Designing a minibinder for 3-oxoacyl-[acyl-carrier-protein] reductase

The target is 3-oxoacyl-[acyl-carrier-protein] reductase from rosid plants, an enzyme of fatty acid synthesis. The sequence used may cover only one domain.

Target sequence: MAILINCAGFLDPKYPSLSETALEDFEKTFRTNTRGAFICCKEAAKRVVRGGGGRIIMMSTSQVGALSPGYGIYTASKAAVETMVRVLAKELKGSQITANCVAPGTIATEMFYAGKSDETVKMLASASPMGRIGEPKDVAEIVGFLAGDGGEWINGQVIRTNGGLVV

Starting minibinder, 71 residues: SYPQMLLIDFDKNTVYAFDEDGNYTSAEIDNLDFSKLILYPAEAMLLFEDKYYYADDDGKLRVVERKDYGN

Structure prediction before any mutation:
Amino acid sequence: MAILINCAGFLDPKYPSLSETALEDFEKTFRTNTRGAFICCKEAAKRVVRGGGGRIIMMSTSQVGALSPGYGIYTASKAAVETMVRVLAKELKGSQITANCVAPGTIATEMFYAGKSDETVKMLASASPMGRIGEPKDVAEIVGFLAGDGGEWINGQVIRTNGGLVV
Amino acid sequence: SYPQMLLIDFDKNTVYAFDEDGNYTSAEIDNLDFSKLILYPAEAMLLFEDKYYYADDDGKLRVVERKDYGN
């Protein structure tokens, strides 16, 4: 049995540097991204079956590895989520539950394409060693693998699924 | 209003949306199958059998037909 936690993220659209980030925006970002994930982890830990086959899968972002300027507080908030899940994996000792993160890169949704030129899309696709933008299926396949019996030996890990954009 | 997040329980075929105080709303999804589920991680949203399930700005679960989303 698997519990998947899919959290929206707040990203400041002004892309401020860390030194320029308002305290209010710091608070909003952590309250949304980190506190929200913490609540979900607490509920998942109560609900997941013990004794075999239990799975907790948290969505993170490859931005934690990319470390792009202008994403500082967003990135920090998601890094905290990853750390909480890694600790949770160790705390669930004896339960036979695995707890992992999946960290996608750019994913081609309808919203991704909105407002972008063909040139911009081509440039984003070429940034990855695989030469394309990820698809929702690329994320779903990894989640499915982690949720299944074959995923049992992956525990307390952050799996970046980004075509090699971030290593 | 924060956070916007979904918790999906595949044993109970139930999706939950939690608010910032840990209260929740939920919906059962008949025959929920992760192999046919489309996840939208940045939007706290999923698509299954032409319905979007998402957490709104108040952390409440909303269900809309795919054709009606955004209208």

The site on the target comprises the strand from Met1 to Cys7, the loop after it, the helix from Arg31 to Arg47, and a region taking in Met59, Thr109 and Pro136 to Ala147. The binder lays its first strand alongside the target's. All structures and binding changes here come from a computational model, and none is measured.

Each design edits the reference, meaning the best binder so far, and is compared with it. Edits carry forward only when their design becomes the reference.

The first design combines Phe34Met and Ala44Ser, at residues that rest against target Gly144 and Ala8 respectively. Its rank is essentially unchanged. Met34 also reaches target Ile3, Val143 and Ala147, and Ser44 hydrogen-bonds to the backbone of target Gly9, but binder Gln4 loses a backbone bond. The gains and the loss may cancel.

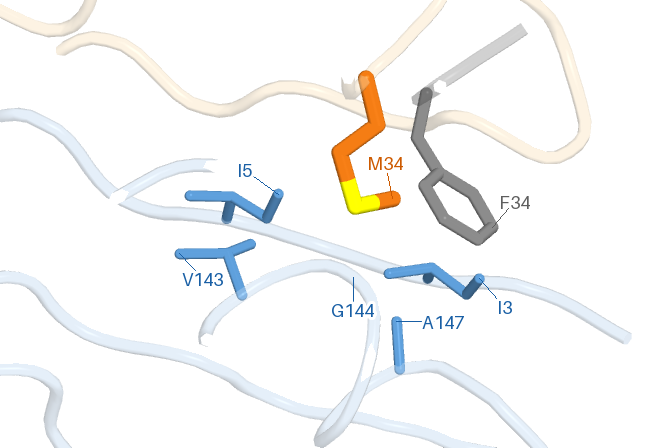
Phe34Met near target Ile3, Val143, Gly144 and Ala147, with the old side chain gray, the new one orange and target residues blue. The close-ups each come from a single predicted structure, whose polar contacts are dashed; some don't hold up in repeat predictions, and the text doesn't count them.

Ile8Phe comes with Phe18Arg. Ile8 lies against target Leu4 and shares a backbone hydrogen bond with it, while Phe18 contacts target Glu43. This is a far poorer predicted binder, and the model cannot place it reliably. A ring may crowd the paired strands, though the arginine could also be responsible.

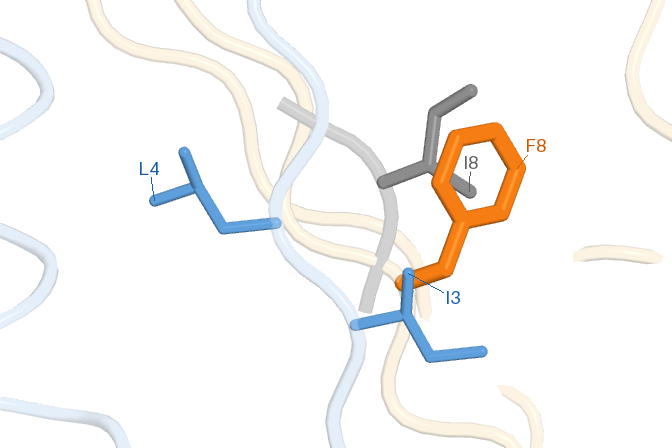
Ile8Phe with target Ile3 and Leu4.

Next are Leu7Val and Ala42Val. Leu7 sits against target Ile3 and Ala44, and Ala42 only grazes target Ala8 and Gly9. The modelled interaction gets weaker. Val7 contacts target Leu4 instead, Val42 makes little contact, and binder Phe18 leaves target Glu43. Valine may be too short to bridge the target's strand and helix.

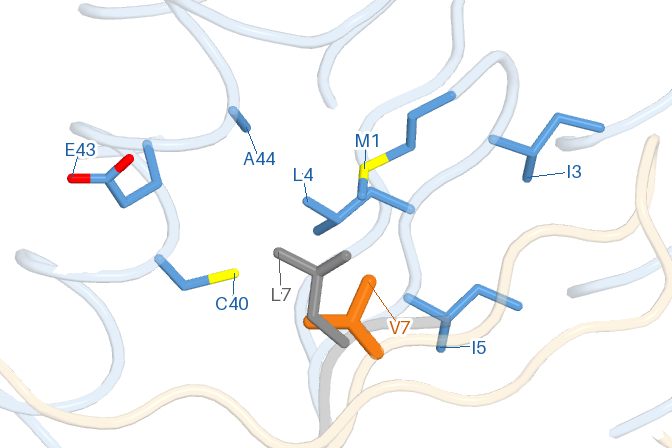
Leu7Val among target Ile3, Leu4, Ile5, Cys40, Glu43 and Ala44.

Phe10Val and Glu20Arg alter a residue backbone-bonded to target Ala2 and one that forms a salt bridge with target Arg31 and a hydrogen bond with Arg35. The design ranks worse. Val10 touches Ala2 without the backbone bond, and Arg20 finds no lasting partner. A positive charge probably suits these arginines poorly, but either edit could explain the drop.

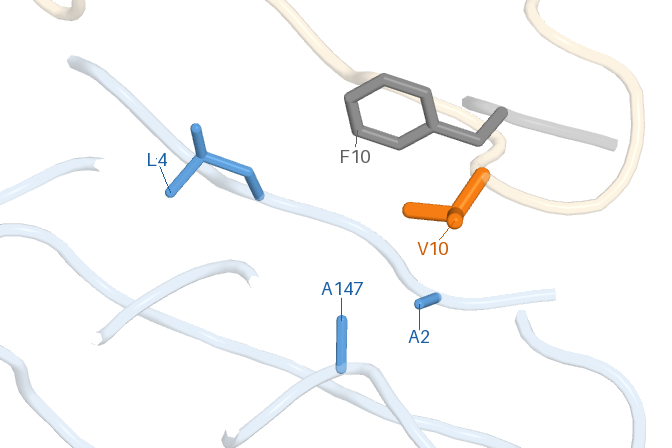
Phe10Val with target Ala2, Leu4 and Ala147.

Glu20Asp shortens the same acid, and Tyr52Trp enlarges a ring that just brushes target Glu110. Predicted binding stays about level. Asp20 keeps both links to the arginines and Trp52 remains peripheral, suggesting that charge matters more than length at position 20.

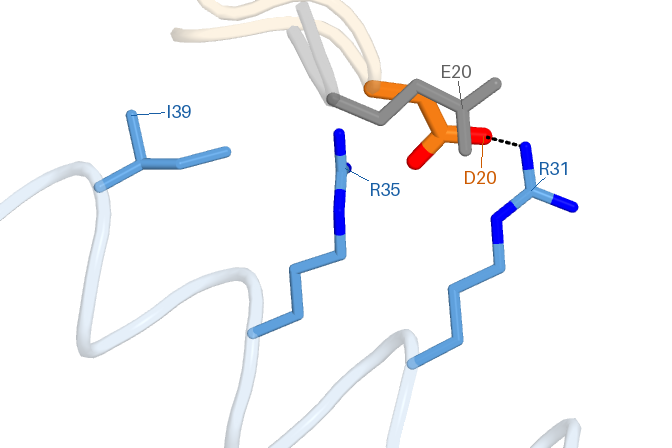
Glu20Asp with target Arg31, Arg35 and Ile39.

Ser1His changes a residue with no regular target contact, and Leu6Met one whose backbone pairs with target Asn6. The modelled interaction gets stronger, making this the reference. His1 is still free and Met6 keeps the pairing, so the contacts do not explain the gain.

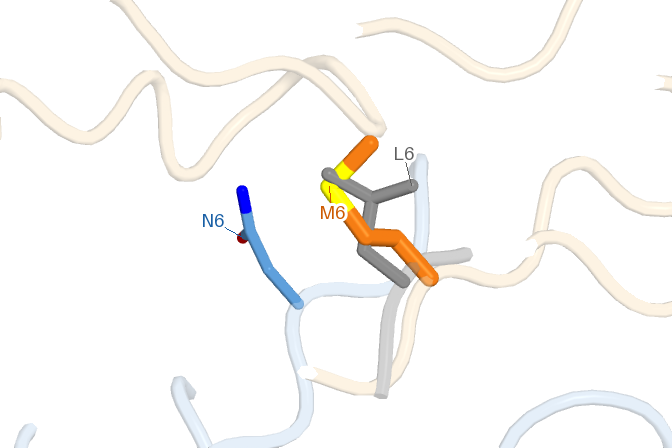
Leu6Met beside target Asn6.

Ile38Glu is paired with Glu65Asp. Ile38 leans on target Pro136, whereas Glu65 has no consistent partner. The result ranks far worse. The binder shifts, neither new residue holds on to the target, and binder Met6 loses its bond to target Asn6. Disrupted strand pairing is a plausible cause, although which edit triggers it is unclear.

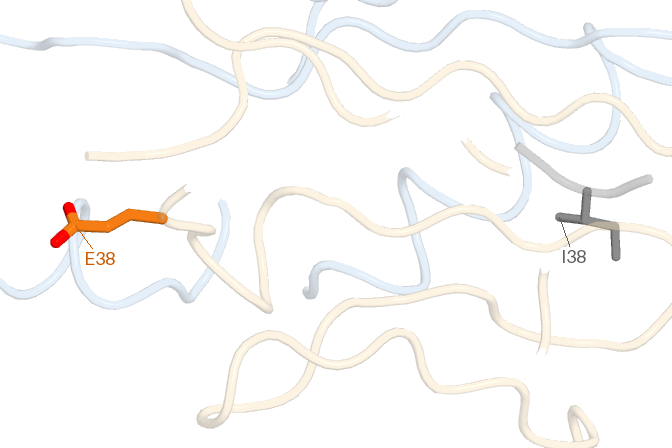
Ile38Glu, with the old binder overlaid on the new pose and no target residue near enough to draw.

Gln4Arg, Phe18Tyr and Ala42Gly come together. In the reference, Gln4 and Ala42 make backbone bonds to target Ala8 and Gly9, and Phe18 meets target Glu43. The rank hardly moves. Those contacts survive, Arg4 also lies against Ala8, and Tyr18 hydrogen-bonds to target Arg47, with no evident net benefit.

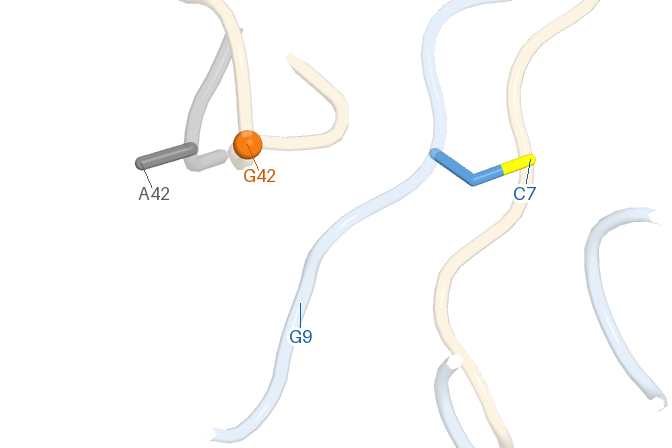
Ala42Gly with target Cys7 and Gly9.

Met6Arg changes the backbone partner of target Asn6, and Pro41Ala a loop residue that skims target Asn6, Cys7 and Ser60. The modelled interaction becomes much weaker. Arg6 stays paired and Ala41 touches target Met59, but binder Leu7, Phe10 and Tyr16 each lose a contact. Burying a charge or loosening the proline's loop could be the cost.

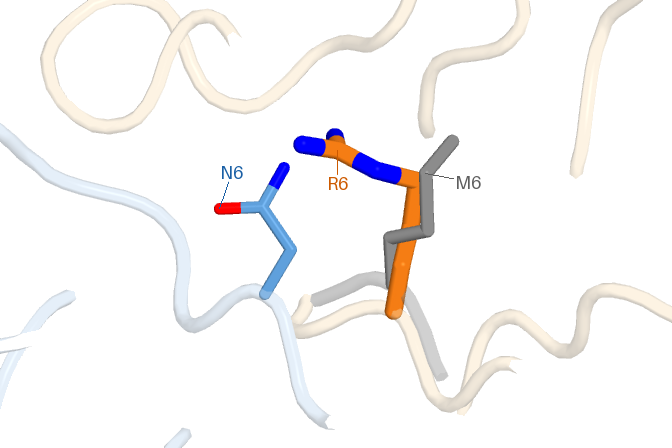
Met6Arg beside target Asn6.

Ile38Val trims the side chain on target Pro136, while Tyr52Trp removes a hydroxyl that in this reference hydrogen-bonds to target Glu110. This is a poorer predicted binder. Val38 still meets Pro136, but Trp52 only brushes target Met111, and binder Phe34 leaves target Ala147. The lost bond may matter, which would fit the tryptophan being tolerated earlier, when there was no such bond to lose.

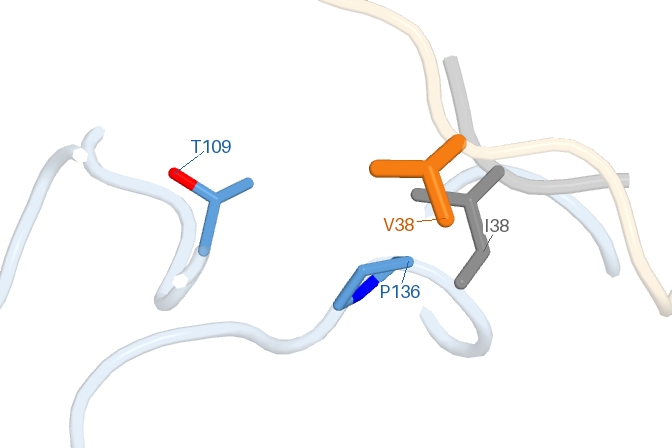
Ile38Val with target Thr109 and Pro136.

Ile8Tyr replaces the partner of target Leu4, and Glu43Asp shortens a residue in marginal contact with target Ala8 and Met111. The design ranks much worse. Tyr8 keeps its pairing and reaches target Asn6, and Asp43 stays marginal, but binder Tyr16 loses its contact with target Arg47 and binder Glu20 its bond to target Arg35. Again, a ring at position 8 may fit badly.

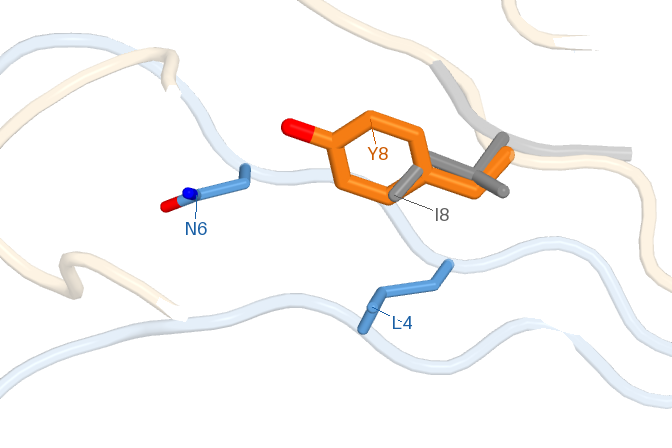
Ile8Tyr with target Leu4 and Asn6.

Another design carries Ile8Val, Phe10Ala and Leu37Asp. Ile8 and Phe10 both cover target Leu4, Phe10 also holds target Ala2, and Leu37 has no persistent contact. The modelled interaction is far weaker, with no dependable placement of the binder. Losing hydrophobic cover over the target strand is a likely factor, though Asp37 could also disturb the binder's fold.

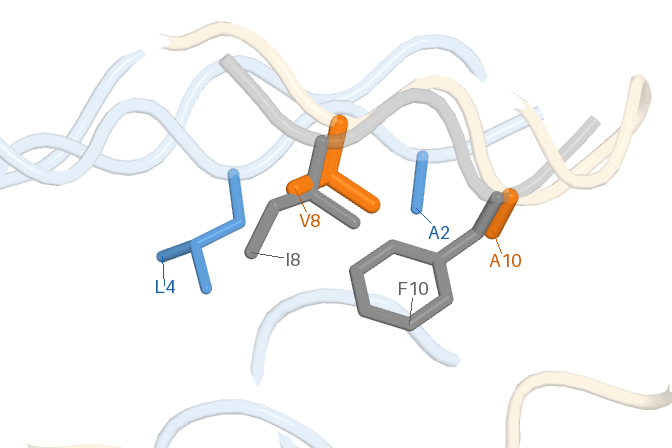
Ile8Val and Phe10Ala with target Ala2 and Leu4.

Met5Leu, Leu7Gly and Phe10Tyr all fall along the paired segment. Met5 nestles among target Cys7, Gly36, Ile39 and Cys40, Leu7 among target Ile3, Glu43 and Ala44, and Phe10 against target Ala2 and Leu4. The outcome is a much poorer predicted binder. All three replacements make only glancing contact, and binder Met6 pairs with target Ile5 in place of Asn6. The strand appears to slip out of register, perhaps for want of side chains to anchor it.

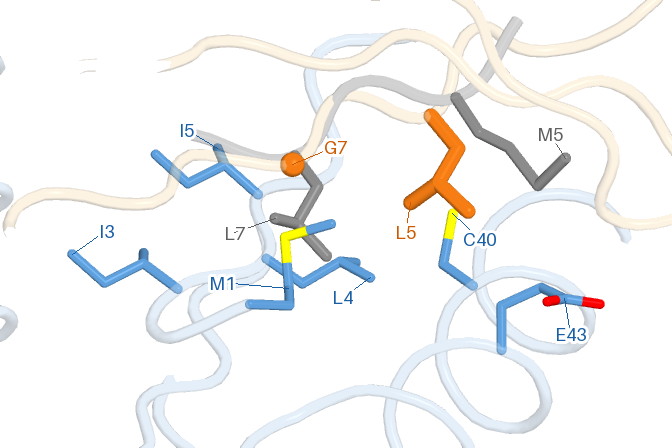
Met5Leu and Leu7Gly near target Ile3, Leu4, Ile5, Cys40 and Glu43, with the old binder overlaid on the new pose.

Met5Asn and Leu7Pro change the same two helix-facing residues, alongside Asp11Tyr at a contact with target Met1. This ranks far worse. Asn5 hydrogen-bonds to the backbone of target Gly36, Pro7 touches target Ile5 and Cys40, and Tyr11 stays on Met1. Asparagine is polar for this greasy groove and proline lacks the backbone NH a strand uses, so either may contribute.

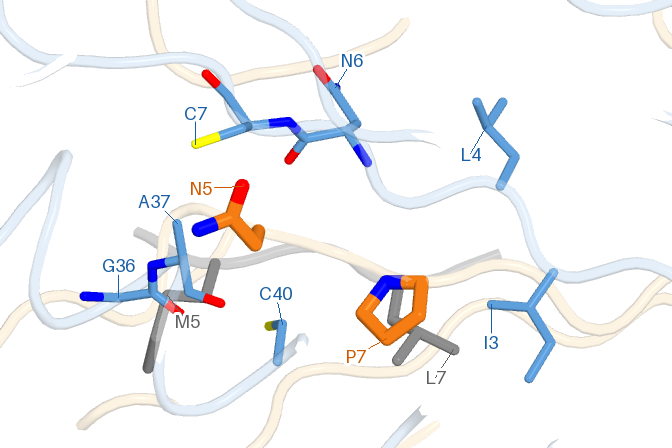
Met5Asn and Leu7Pro among target Ile3, Leu4, Asn6, Cys7, Gly36 and Cys40.

Gln4Arg, Ile38Glu and Ala42Gly return in a new combination, at the contacts with target Ala8, Pro136 and Gly9 respectively. The design ranks better and becomes the reference. Arg4 lies against Ala8, Glu38 stays on Pro136, and Gly42 adds a backbone hydrogen bond to target Asn6. Glycine may let the loop settle closer, but no edit is isolated. Glu38 is evidently acceptable in this setting, despite its earlier showing.

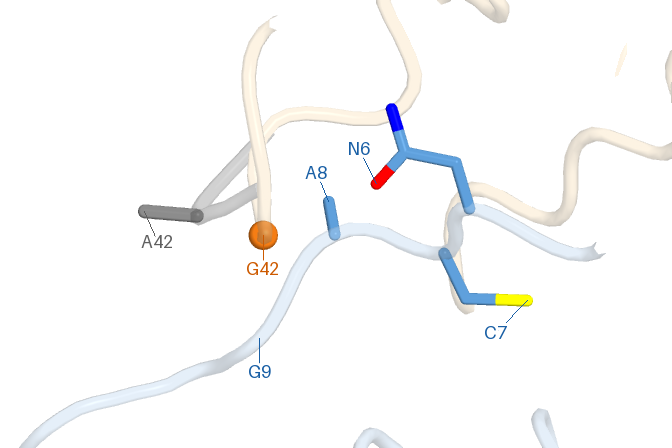
Ala42Gly with target Asn6, Cys7, Ala8 and Gly9.

Arg4Met and Phe10Leu alter the ends of the paired segment, where Arg4 touches target Ala8 and Phe10 covers target Ala2 and Leu4. The modelled interaction weakens sharply. Both backbone bonds remain, but Met4 no longer lies against Ala8 and Leu10 misses Leu4. Strand pairing alone seems insufficient without side-chain packing.

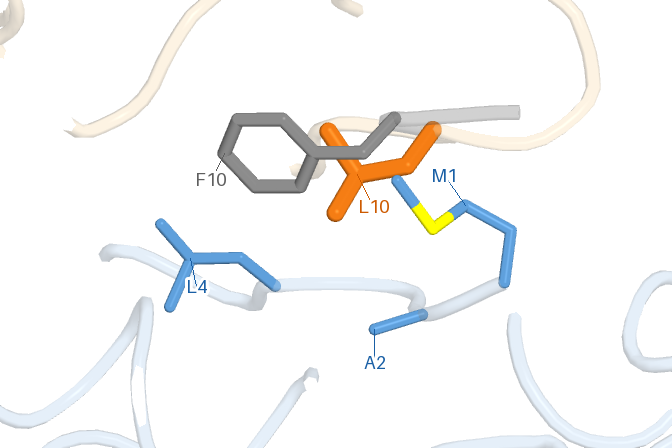
Phe10Leu with target Met1, Ala2 and Leu4.

His1Ser restores the original first residue, where histidine grazes target Arg31, and Phe18Tyr adds a hydroxyl to the ring on target Glu43. This is a better predicted binder and the new reference. Ser1 makes little contact, while Tyr18 keeps Glu43 and hydrogen-bonds to target Arg47. That bond may help, though it brought no net gain in the earlier combination.

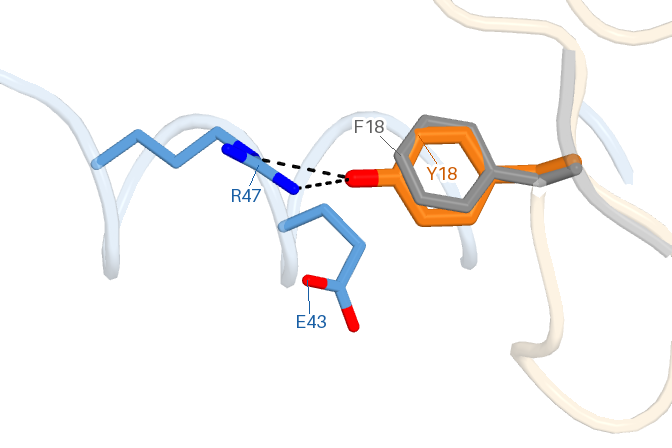
Phe18Tyr with target Glu43 and Arg47.

Tyr2Ser, Asn31Asp and Asp33Ser change loop residues that have no sustained target contact. The design ranks better and takes over as the reference. The replacements make no sustained contact either, so the interface offers no explanation.

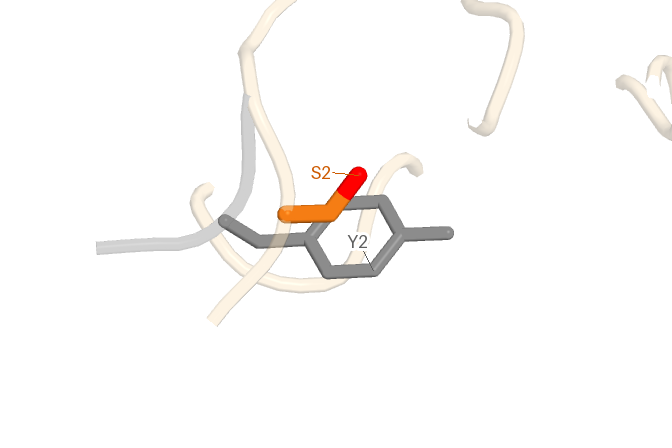
Tyr2Ser, with no target residue near enough to draw.

That design is the best overall, ranking far better than the start with a confidently predicted interface. It carries Tyr2Ser, Gln4Arg, Leu6Met, Phe18Tyr, Asn31Asp, Asp33Ser, Ile38Glu and Ala42Gly.

Final sequence: SSPRMMLIDFDKNTVYAYDEDGNYTSAEIDDLSFSKLELYPGEAMLLFEDKYYYADDDGKLRVVERKDYGN

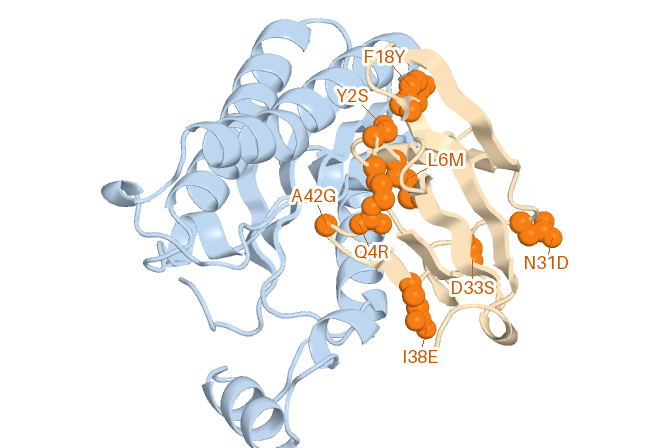
The whole final complex, with the target pale blue, the binder pale orange and side chains that differ from the start as orange spheres.

The predictions favor a binder whose positions 4, 6, 8 and 10 pair in register with target Ala8, Asn6, Leu4 and Ala2. Hydrophobic side chains support that pairing: binder Met5 and Leu7 face the target helix, while Ile8 and Phe10 cover target Leu4. The helix's arginines are met by an acid at binder position 20, for target Arg31 and Arg35, and by tyrosines at 16 and 18, for target Arg47. Binder Phe34, Leu37, Leu39 and Pro41 supply nonpolar contacts around target Val139 to Ala147, and Gly42 brings its backbone to target Asn6 and Gly9.

Because the edits came in groups, the warnings are provisional. The predictions disfavor rings at binder position 8, replacing Phe10, shortening Leu7 or making it proline, a polar residue at 5, and arginine at 6, 18 or 20.